The target was a WhiB family transcriptional regulator from Kocuria.

Target sequence: MTTATKTLPGMTAEQEHEHAALLGRIEEQREQVPCVDGPNAGDWVTDEKHTQATAARACRACPLLVPCRAYAIRHAETGGVWGGLLPTQITAQARHYRAALDEDRRP

Starting nanobody, numbered sequentially along the chain: QVQLAESGGGLVQPGGSLRLSCSASGGITDFYYEGWYRQAPGKQRELVASIDTLDGPETNYADSVKGRFTISRDNVEKRVYLEMNNLKPEDTAVYYCNAVYLVYEYWGQGTQVTVSS

Here is the predicted structure of the unmutated complex.
């Protein structure tokens, strides 16, 4: 269990704010969020590929799928399964997102 | 600009059927999450049905509509449908199309469905 802090290593203030907001929403709906409700929470943070796939399937029932997936893509969060995505899928989607941002920032 | 447009709403008697359609205009056609939400007067917007296709198609339904509503996607025309059968007065709401690409979430303006005798 991670105790909330003001700043985590490697995170911007904006990322920390989004992370805290997501955690708040999870706590409001904890019983419906599979990664925190039940005995298998470790399956979301393992690097075991088969177990990650099982966790990703469970996310499909989560009411916070969309915001969780968006958080992971926006910040390239690959420390486990997020929003039904495997770390490799998050990496790929984050790359697409960063490319889209770079095109928008060009004069 | 991506814009979503709903159609197919209207007035129908209890037990009737409607088919809602959602289309997208603009540059994005590869949404990996698409859904229908509804909002009745005085209530919060709630999920009705969704399709997540990022890792193969998977549908999800609110318990209140299971067995009566079917979400589907036409990948050629890039349209999402909600077939609503055996409609009940409690299904009366504004129905919104929702789609997600990367971190971007898009919404339509909504279409009214009214179920009344």
């Amino acid at each position: 269990m991670t105790t909330a802090t003001k700043t985590l290593p490697g995170m911007t203030a904006e990322q920390e704010h989004e992370h805290a907001a997501l955690l708040g929403r999870i706590e409001e709906q904890r019983e419906q969020v599979p990664c925190v409700d039940g005995p298998n929470a470790g399956d979301w943070v393992t690097d075991e590929k088969h177990t990650q796939a099982t966790a990703a399937r469970a996310c499909r029932a989560c009411p916070l799928l969309v915001p969780c997936r968006a958080y992971a893509i926006r910040h390239a969060e690959t420390g486990g399964v997020w929003g039904g995505l495997l770390p490799t899928q998050i990496t790929a989607q984050a790359r697409h997102y960063r490319a889209a941002l770079d095109e928008d920032r060009r004069p | 600009q991506v814009q979503l447009a709903e159609s197919g709403g209207g007035l129908v008697q209890p037990g009737g059927s409607l088919r809602l359609s959602c289309s997208a205009s603009g540059g994005i056609t590869d949404f990996y999450y698409e859904g229908w939400y509804r909002q009745a007067p005085g209530k919060q917007r709630e999920l009705v049905a969704s399709i997540d296709t990022l890792d193969g198609p998977e549908t999800n339904y609110a318990d209140s509509v299971k067995g009566r509503f079917t979400i589907s996607r036409d990948n050629v025309e890039k349209r999402v449908y909600l077939e609503m059968n055996n409609l009940k007065p409690e299904d009366t709401a504004v129905y919104y199309c929702n789609a997600v690409y990367l971190v971007y979430e898009y919404w339509g303006q909504g279409t009214q469905v009214t179920v009344s005798s």

All structures were predicted, and each verdict on whether a substitution helped, harmed or maintained binding came from computation rather than measurement.

The first trial put tryptophan in place of Tyr33, in the binder's CDR1, and the prediction was essentially unchanged. Both rings lay against the target's Leu65 and Val66, so the larger one apparently added little to this hydrophobic contact. Tyrosine was kept.

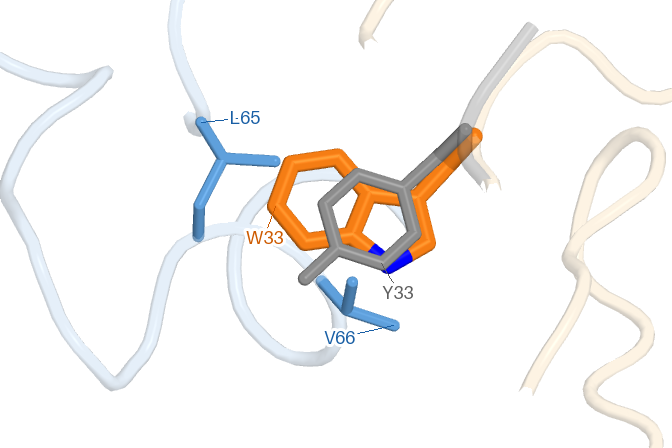
Tryptophan in place of Tyr33 beside target Leu65 and Val66, with the old side chain gray, the new one orange and target residues blue. Dashes in these pictures mark polar contacts in a single prediction; the text follows the consensus of the predictions, so the two can differ.

Alanine in place of Val100, in CDR3, came out ahead in the prediction and entered the working design. Like valine, it rested against target Val66, and the binder's framework Tyr37 gained a hydrogen bond to the backbone of target Pro63. The smaller side chain may have let the surfaces settle closer together.

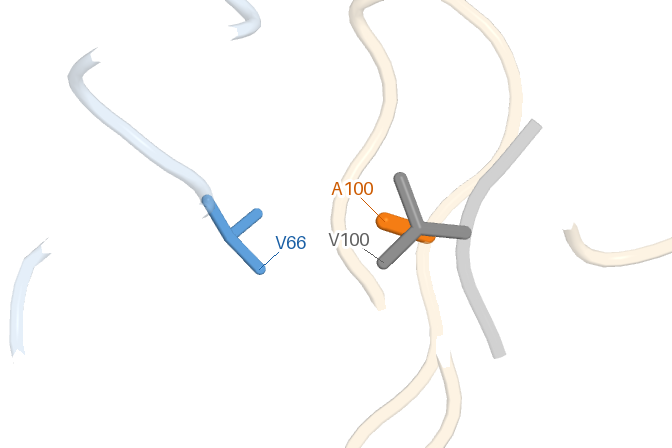
Alanine in place of Val100, with target Val66.

In CDR2, isoleucine in place of Leu54 was computed to be neutral. It preserved leucine's contacts with target Leu85 and Gln93 and added one with Arg69. Either branched hydrophobic shape seemed to suit the site, and leucine stayed.

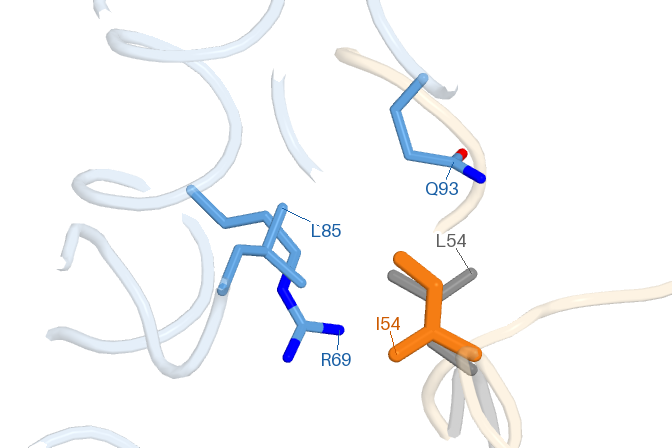
Isoleucine in place of Leu54, with target Arg69, Leu85 and Gln93.

Glycine in place of the neighboring Asp55 also left the prediction about level. Aspartate's hydrogen bond to target Gln89 gave way to a faint contact, and binder Tyr37 lost its bond to target Pro63. Neither bond appeared essential, though the working design retained aspartate.

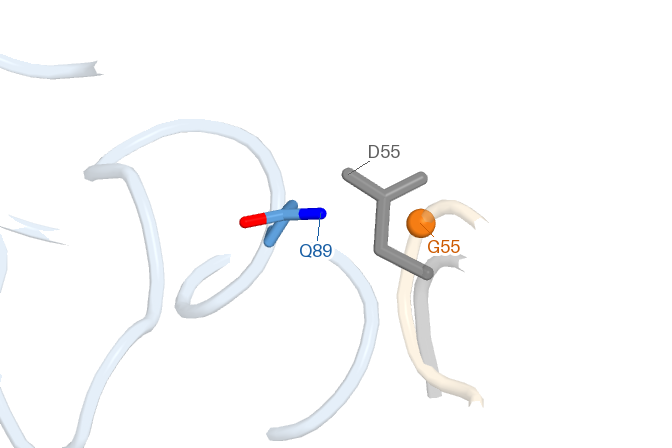
Glycine in place of Asp55, with target Gln89.

Phenylalanine in place of Tyr104, in CDR3, made no appreciable difference to predicted binding and was not adopted. Tyrosine had only grazed target Tyr97 and Leu101, and phenylalanine still grazed Tyr97, suggesting that the hydroxyl group contributed little.

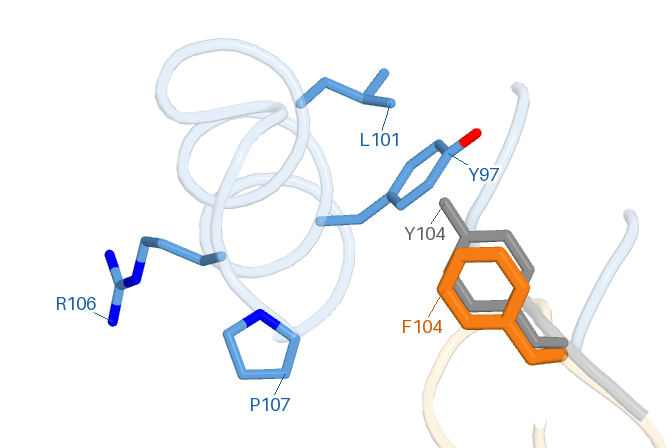
Phenylalanine in place of Tyr104, with target Tyr97, Leu101, Arg106 and Pro107.

With serine in place of Leu54, the binder fell behind in the prediction. Leucine's close fit against target Leu85 and Gln93 became glancing contacts with these residues, Arg69 and Gln89, and binder Tyr37 lost its bond to target Pro63. A small polar side chain probably covered too little of the nonpolar surface.

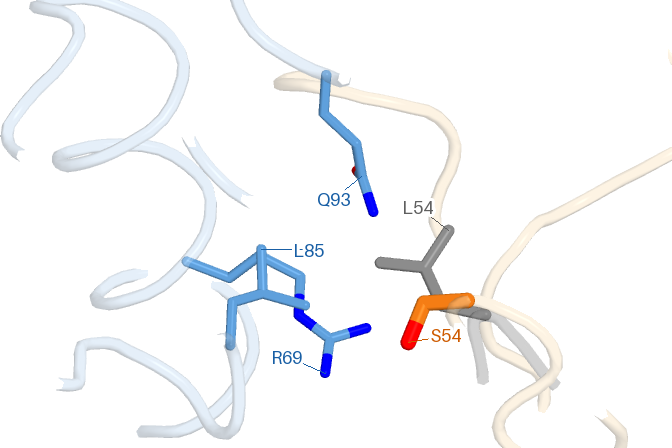
Serine in place of Leu54, with target Arg69, Leu85 and Gln93.

The next trial, isoleucine in place of Leu102 in CDR3, came out even in the prediction. Leucine lay against both His96 and Tyr97 of the target, whereas isoleucine held only Tyr97, so the histidine contact seemed dispensable. Leucine remained.

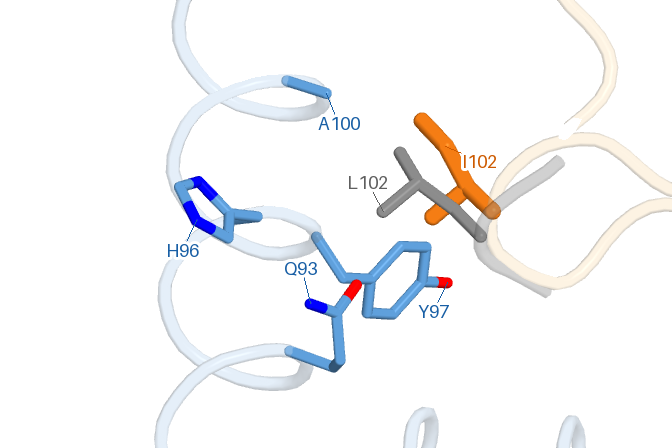
Isoleucine in place of Leu102, with target Gln93, His96, Tyr97 and Ala100.

Tryptophan in place of Leu54 was computed to be unfavorable. The indole kept the contacts with target Leu85 and Gln93 and reached Gln89, but binder Leu102 lost its hold on target Tyr97. Accommodating so large a ring may have shifted the binder at the expense of CDR3.

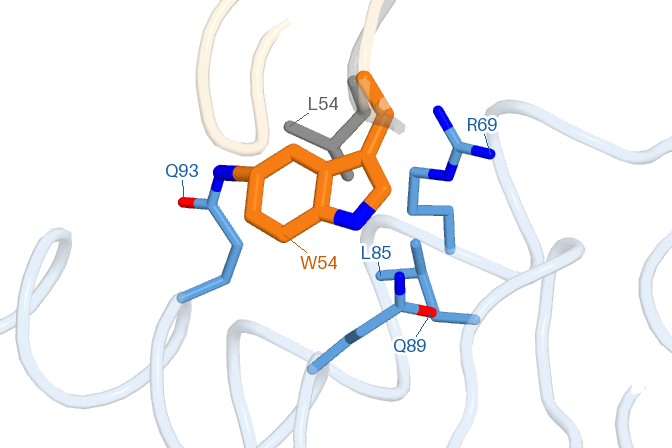
Tryptophan in place of Leu54, with target Arg69, Leu85, Gln89 and Gln93.

Glycine in place of Tyr104 put the binder behind in the prediction. Tyrosine's light contacts with target Tyr97 and Leu101 disappeared, and glycine made no lasting ones. So small a loss hardly explained the result; the ring may also have supported CDR3, which glycine would make more flexible.

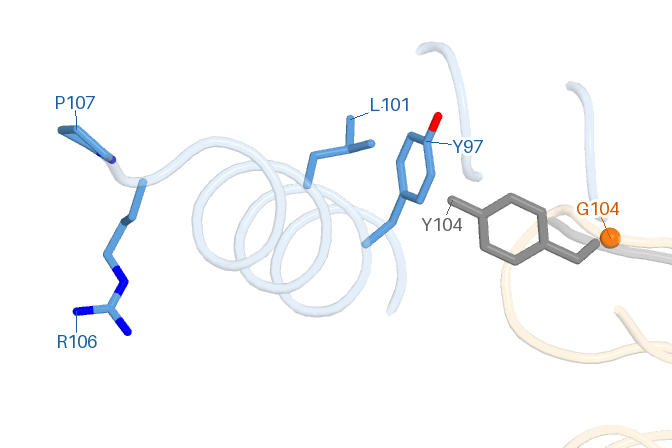
Glycine in place of Tyr104, with target Tyr97, Leu101, Arg106 and Pro107.

In CDR1, glutamine in place of Tyr32 was computed to be favorable and joined Ala100 in the working design. Tyrosine had merely brushed target Gln93, whereas glutamine formed a hydrogen bond with it. A flexible amide, able to both donate and accept hydrogen bonds, plausibly matched this polar partner better.

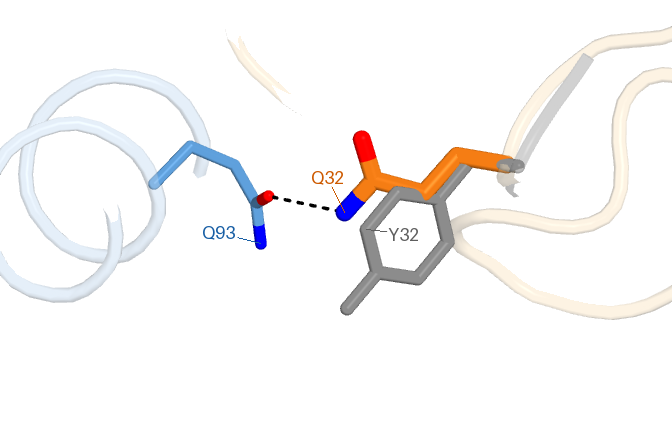
Glutamine in place of Tyr32, with target Gln93.

Proline in place of Tyr104 came out behind in the prediction. In the updated working design, tyrosine lay firmly against target Tyr97, but proline made no persistent contact. Binder Val103 also parted from target Ala70, and framework Gln44 lost its hydrogen bond to the target's Gln32. As with glycine, the missing ring and altered backbone were likely causes.

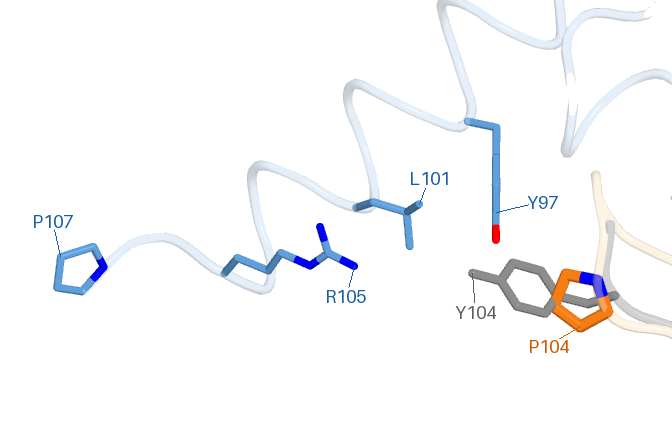
Proline in place of Tyr104, with target Tyr97, Leu101, Arg105 and Pro107.

The prediction hardly moved with leucine in place of Asp55, and aspartate was retained. The hydrogen bond to target Gln89 was exchanged for loose contacts with Arg69, Gly84, Leu85 and Gln89. Binder Gln44 and Val103 lost the same contacts as in the proline trial, suggesting that those losses alone cost little.

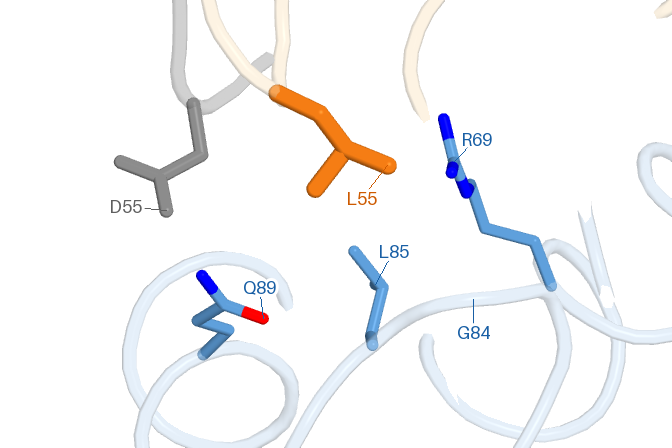
Leucine in place of Asp55, with target Arg69, Gly84, Leu85 and Gln89.

Methionine in place of Val103, in CDR3, was computed to be strongly unfavorable. Valine nestled among target Ala70, Ile73, Arg74 and Tyr97; methionine kept the others but lost Ile73. Although also hydrophobic, its long, flexible chain presumably fitted this recess less well than a compact, branched one.

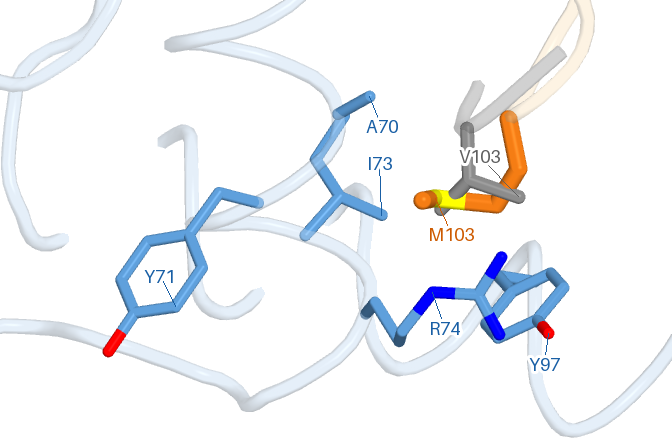
Methionine in place of Val103, with target Ala70, Tyr71, Ile73, Arg74 and Tyr97.

Tyrosine in place of Val103 likewise came out far behind in the prediction. It reached target Ala70 and Tyr97 but lost Ile73 and Arg74. Binder Tyr104 also came away from target Tyr97, and binder Tyr37 lost its bond to target Pro63. The ring was probably too bulky to sit where valine had.

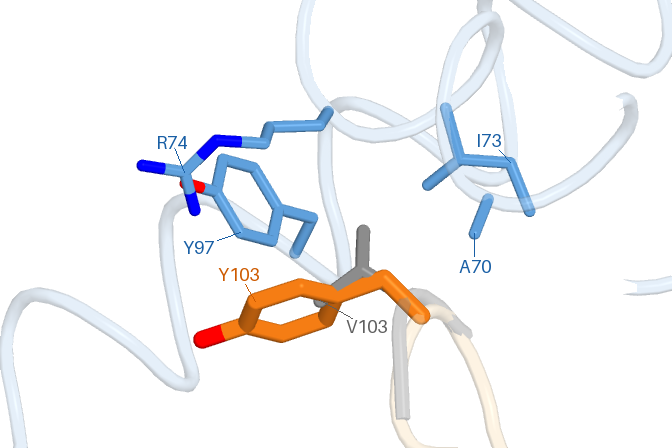
Tyrosine in place of Val103, with target Ala70, Ile73, Arg74 and Tyr97.

Glycine in place of Leu54 was unfavorable in the computation. Leucine, by then seated against target Arg69, Leu85 and Gln93, gave way to a residue that only skimmed Arg60 and Gln89. Binder Tyr37 lost both its bond and its packing with target Pro63. As with serine, the site seemed to need more hydrophobic bulk.

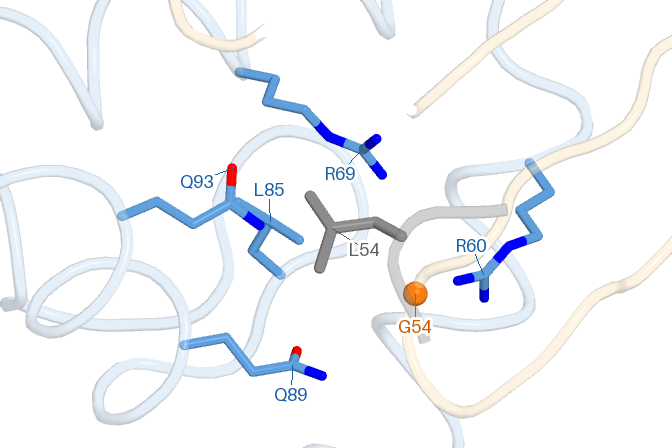
Glycine in place of Leu54, with target Arg60, Arg69, Leu85, Gln89 and Gln93.

Phenylalanine in place of the binder's Ala100 left it far behind in the prediction. The ring extended alanine's contact with target Val66 to Arg69, Ala70 and Ile73, and binder Asp55 gained a salt bridge to target Arg60. However, framework Tyr37 and Leu47 lost their contacts with target Pro63 and Ala61, respectively. The ring may have acted as a wedge, gaining local contacts while lifting the framework away.

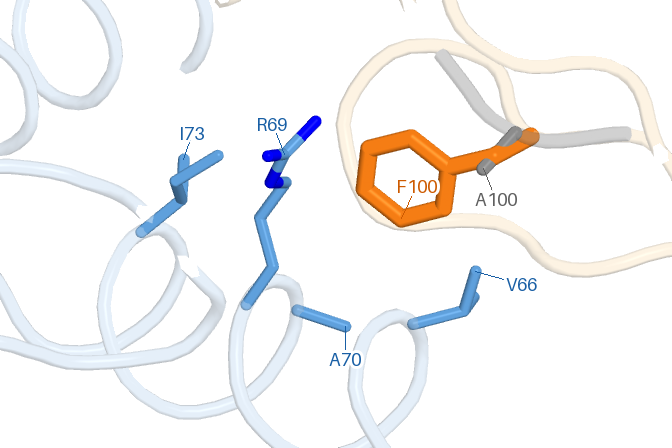
Phenylalanine in place of binder Ala100, with target Val66, Arg69, Ala70 and Ile73.

Glycine in place of Asp55, now tested alongside the binder's Gln32, was again computed to be neutral and was not carried forward. A hydrogen bond from glycine's backbone to target Arg60 replaced aspartate's bond to Gln89, while binder Val103 slipped off target Ala70. The position appeared to depend little on its side chain.

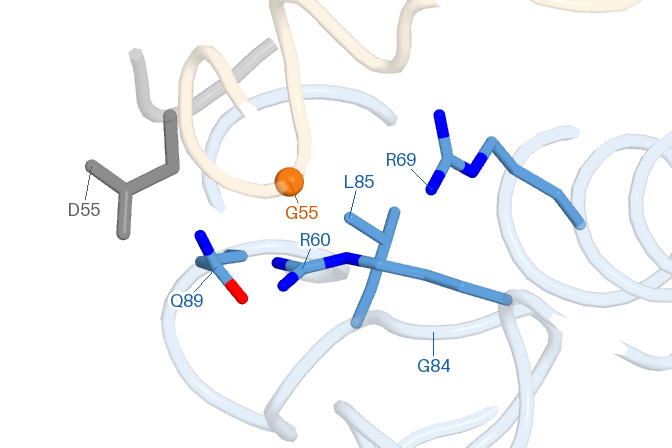
Glycine in place of Asp55, with target Arg60, Arg69, Gly84, Leu85 and Gln89.

With glycine in place of the binder's Gln32, the design came out behind in the prediction. The hydrogen bond to target Gln93 vanished, leaving a faint contact with Arg69. Binder Tyr37 also separated from target Pro63, and binder Gln44 lost a hydrogen bond to the backbone of target Glu28. This suggested that glutamine's advantage lay in its own bonding and not simply in being smaller than tyrosine.

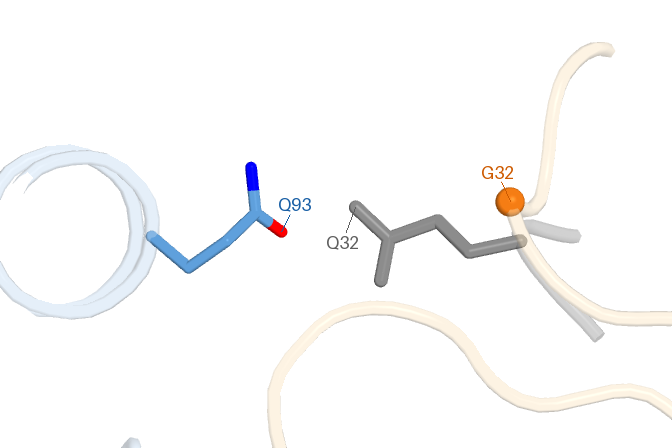
Glycine in place of binder Gln32, with target Gln93.

Valine in place of Leu54 drew level in the prediction, and leucine was kept. Of leucine's target partners, Arg69, Leu85 and Gln93, valine retained only Leu85. Covering that residue with a modest aliphatic side chain was apparently sufficient.

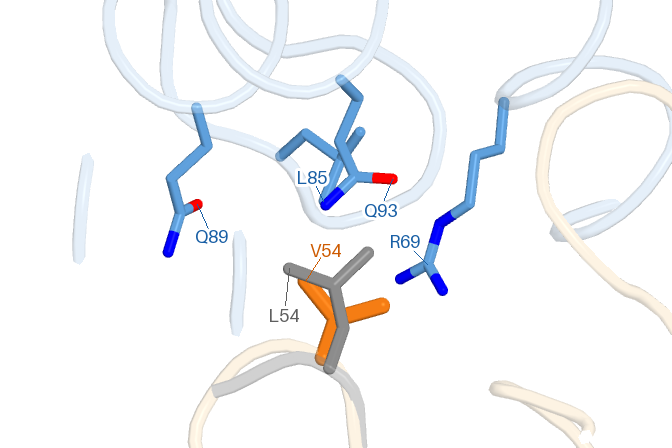
Valine in place of Leu54, with target Arg69, Leu85, Gln89 and Gln93.

The best design overall carried glutamine in place of Tyr32 and alanine in place of Val100. It came out far ahead of the starting nanobody in the prediction, with an interface modelled at moderate confidence.

Final sequence: QVQLAESGGGLVQPGGSLRLSCSASGGITDFQYEGWYRQAPGKQRELVASIDTLDGPETNYADSVKGRFTISRDNVEKRVYLEMNNLKPEDTAVYYCNAAYLVYEYWGQGTQVTVSS

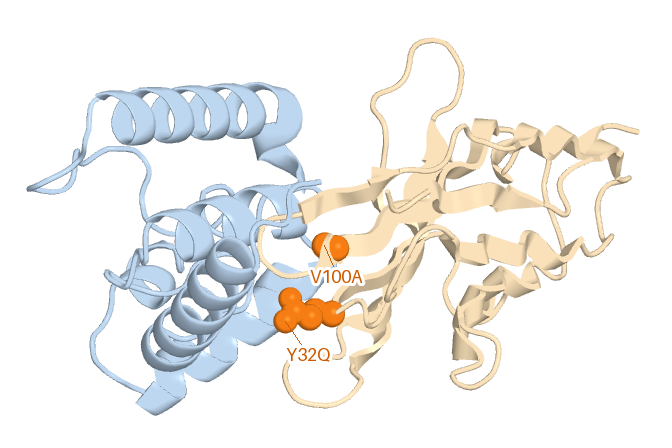
The whole final complex, with the target pale blue, the binder pale orange and the side chains that differ from the start as orange spheres.

Taken together, the predictions favored compact side chains where CDR3 met the target's helices: valine at binder position 103, among target Ala70, Ile73, Arg74 and Tyr97, and alanine at position 100, against target Val66. They also favored glutamine at binder position 32 to bond with target Gln93, a medium-sized branched aliphatic residue at 54 to cover target Leu85, and an aromatic ring at 104 beside target Tyr97. Binder positions 33 and 102 accepted similar side chains, and 55 tolerated very different ones.

The modelled interface also included salt bridges from binder Asp52 to target Arg60 and Arg69, and contacts from framework Tyr37, Gln44, Leu47 and Asn60, although none of these positions was varied. The predictions argued against serine, glycine or tryptophan at binder position 54, glycine at 32, and glycine or proline at 104. Above all, they disfavored long or bulky side chains at binder positions 100 and 103, even when these touched more of the target.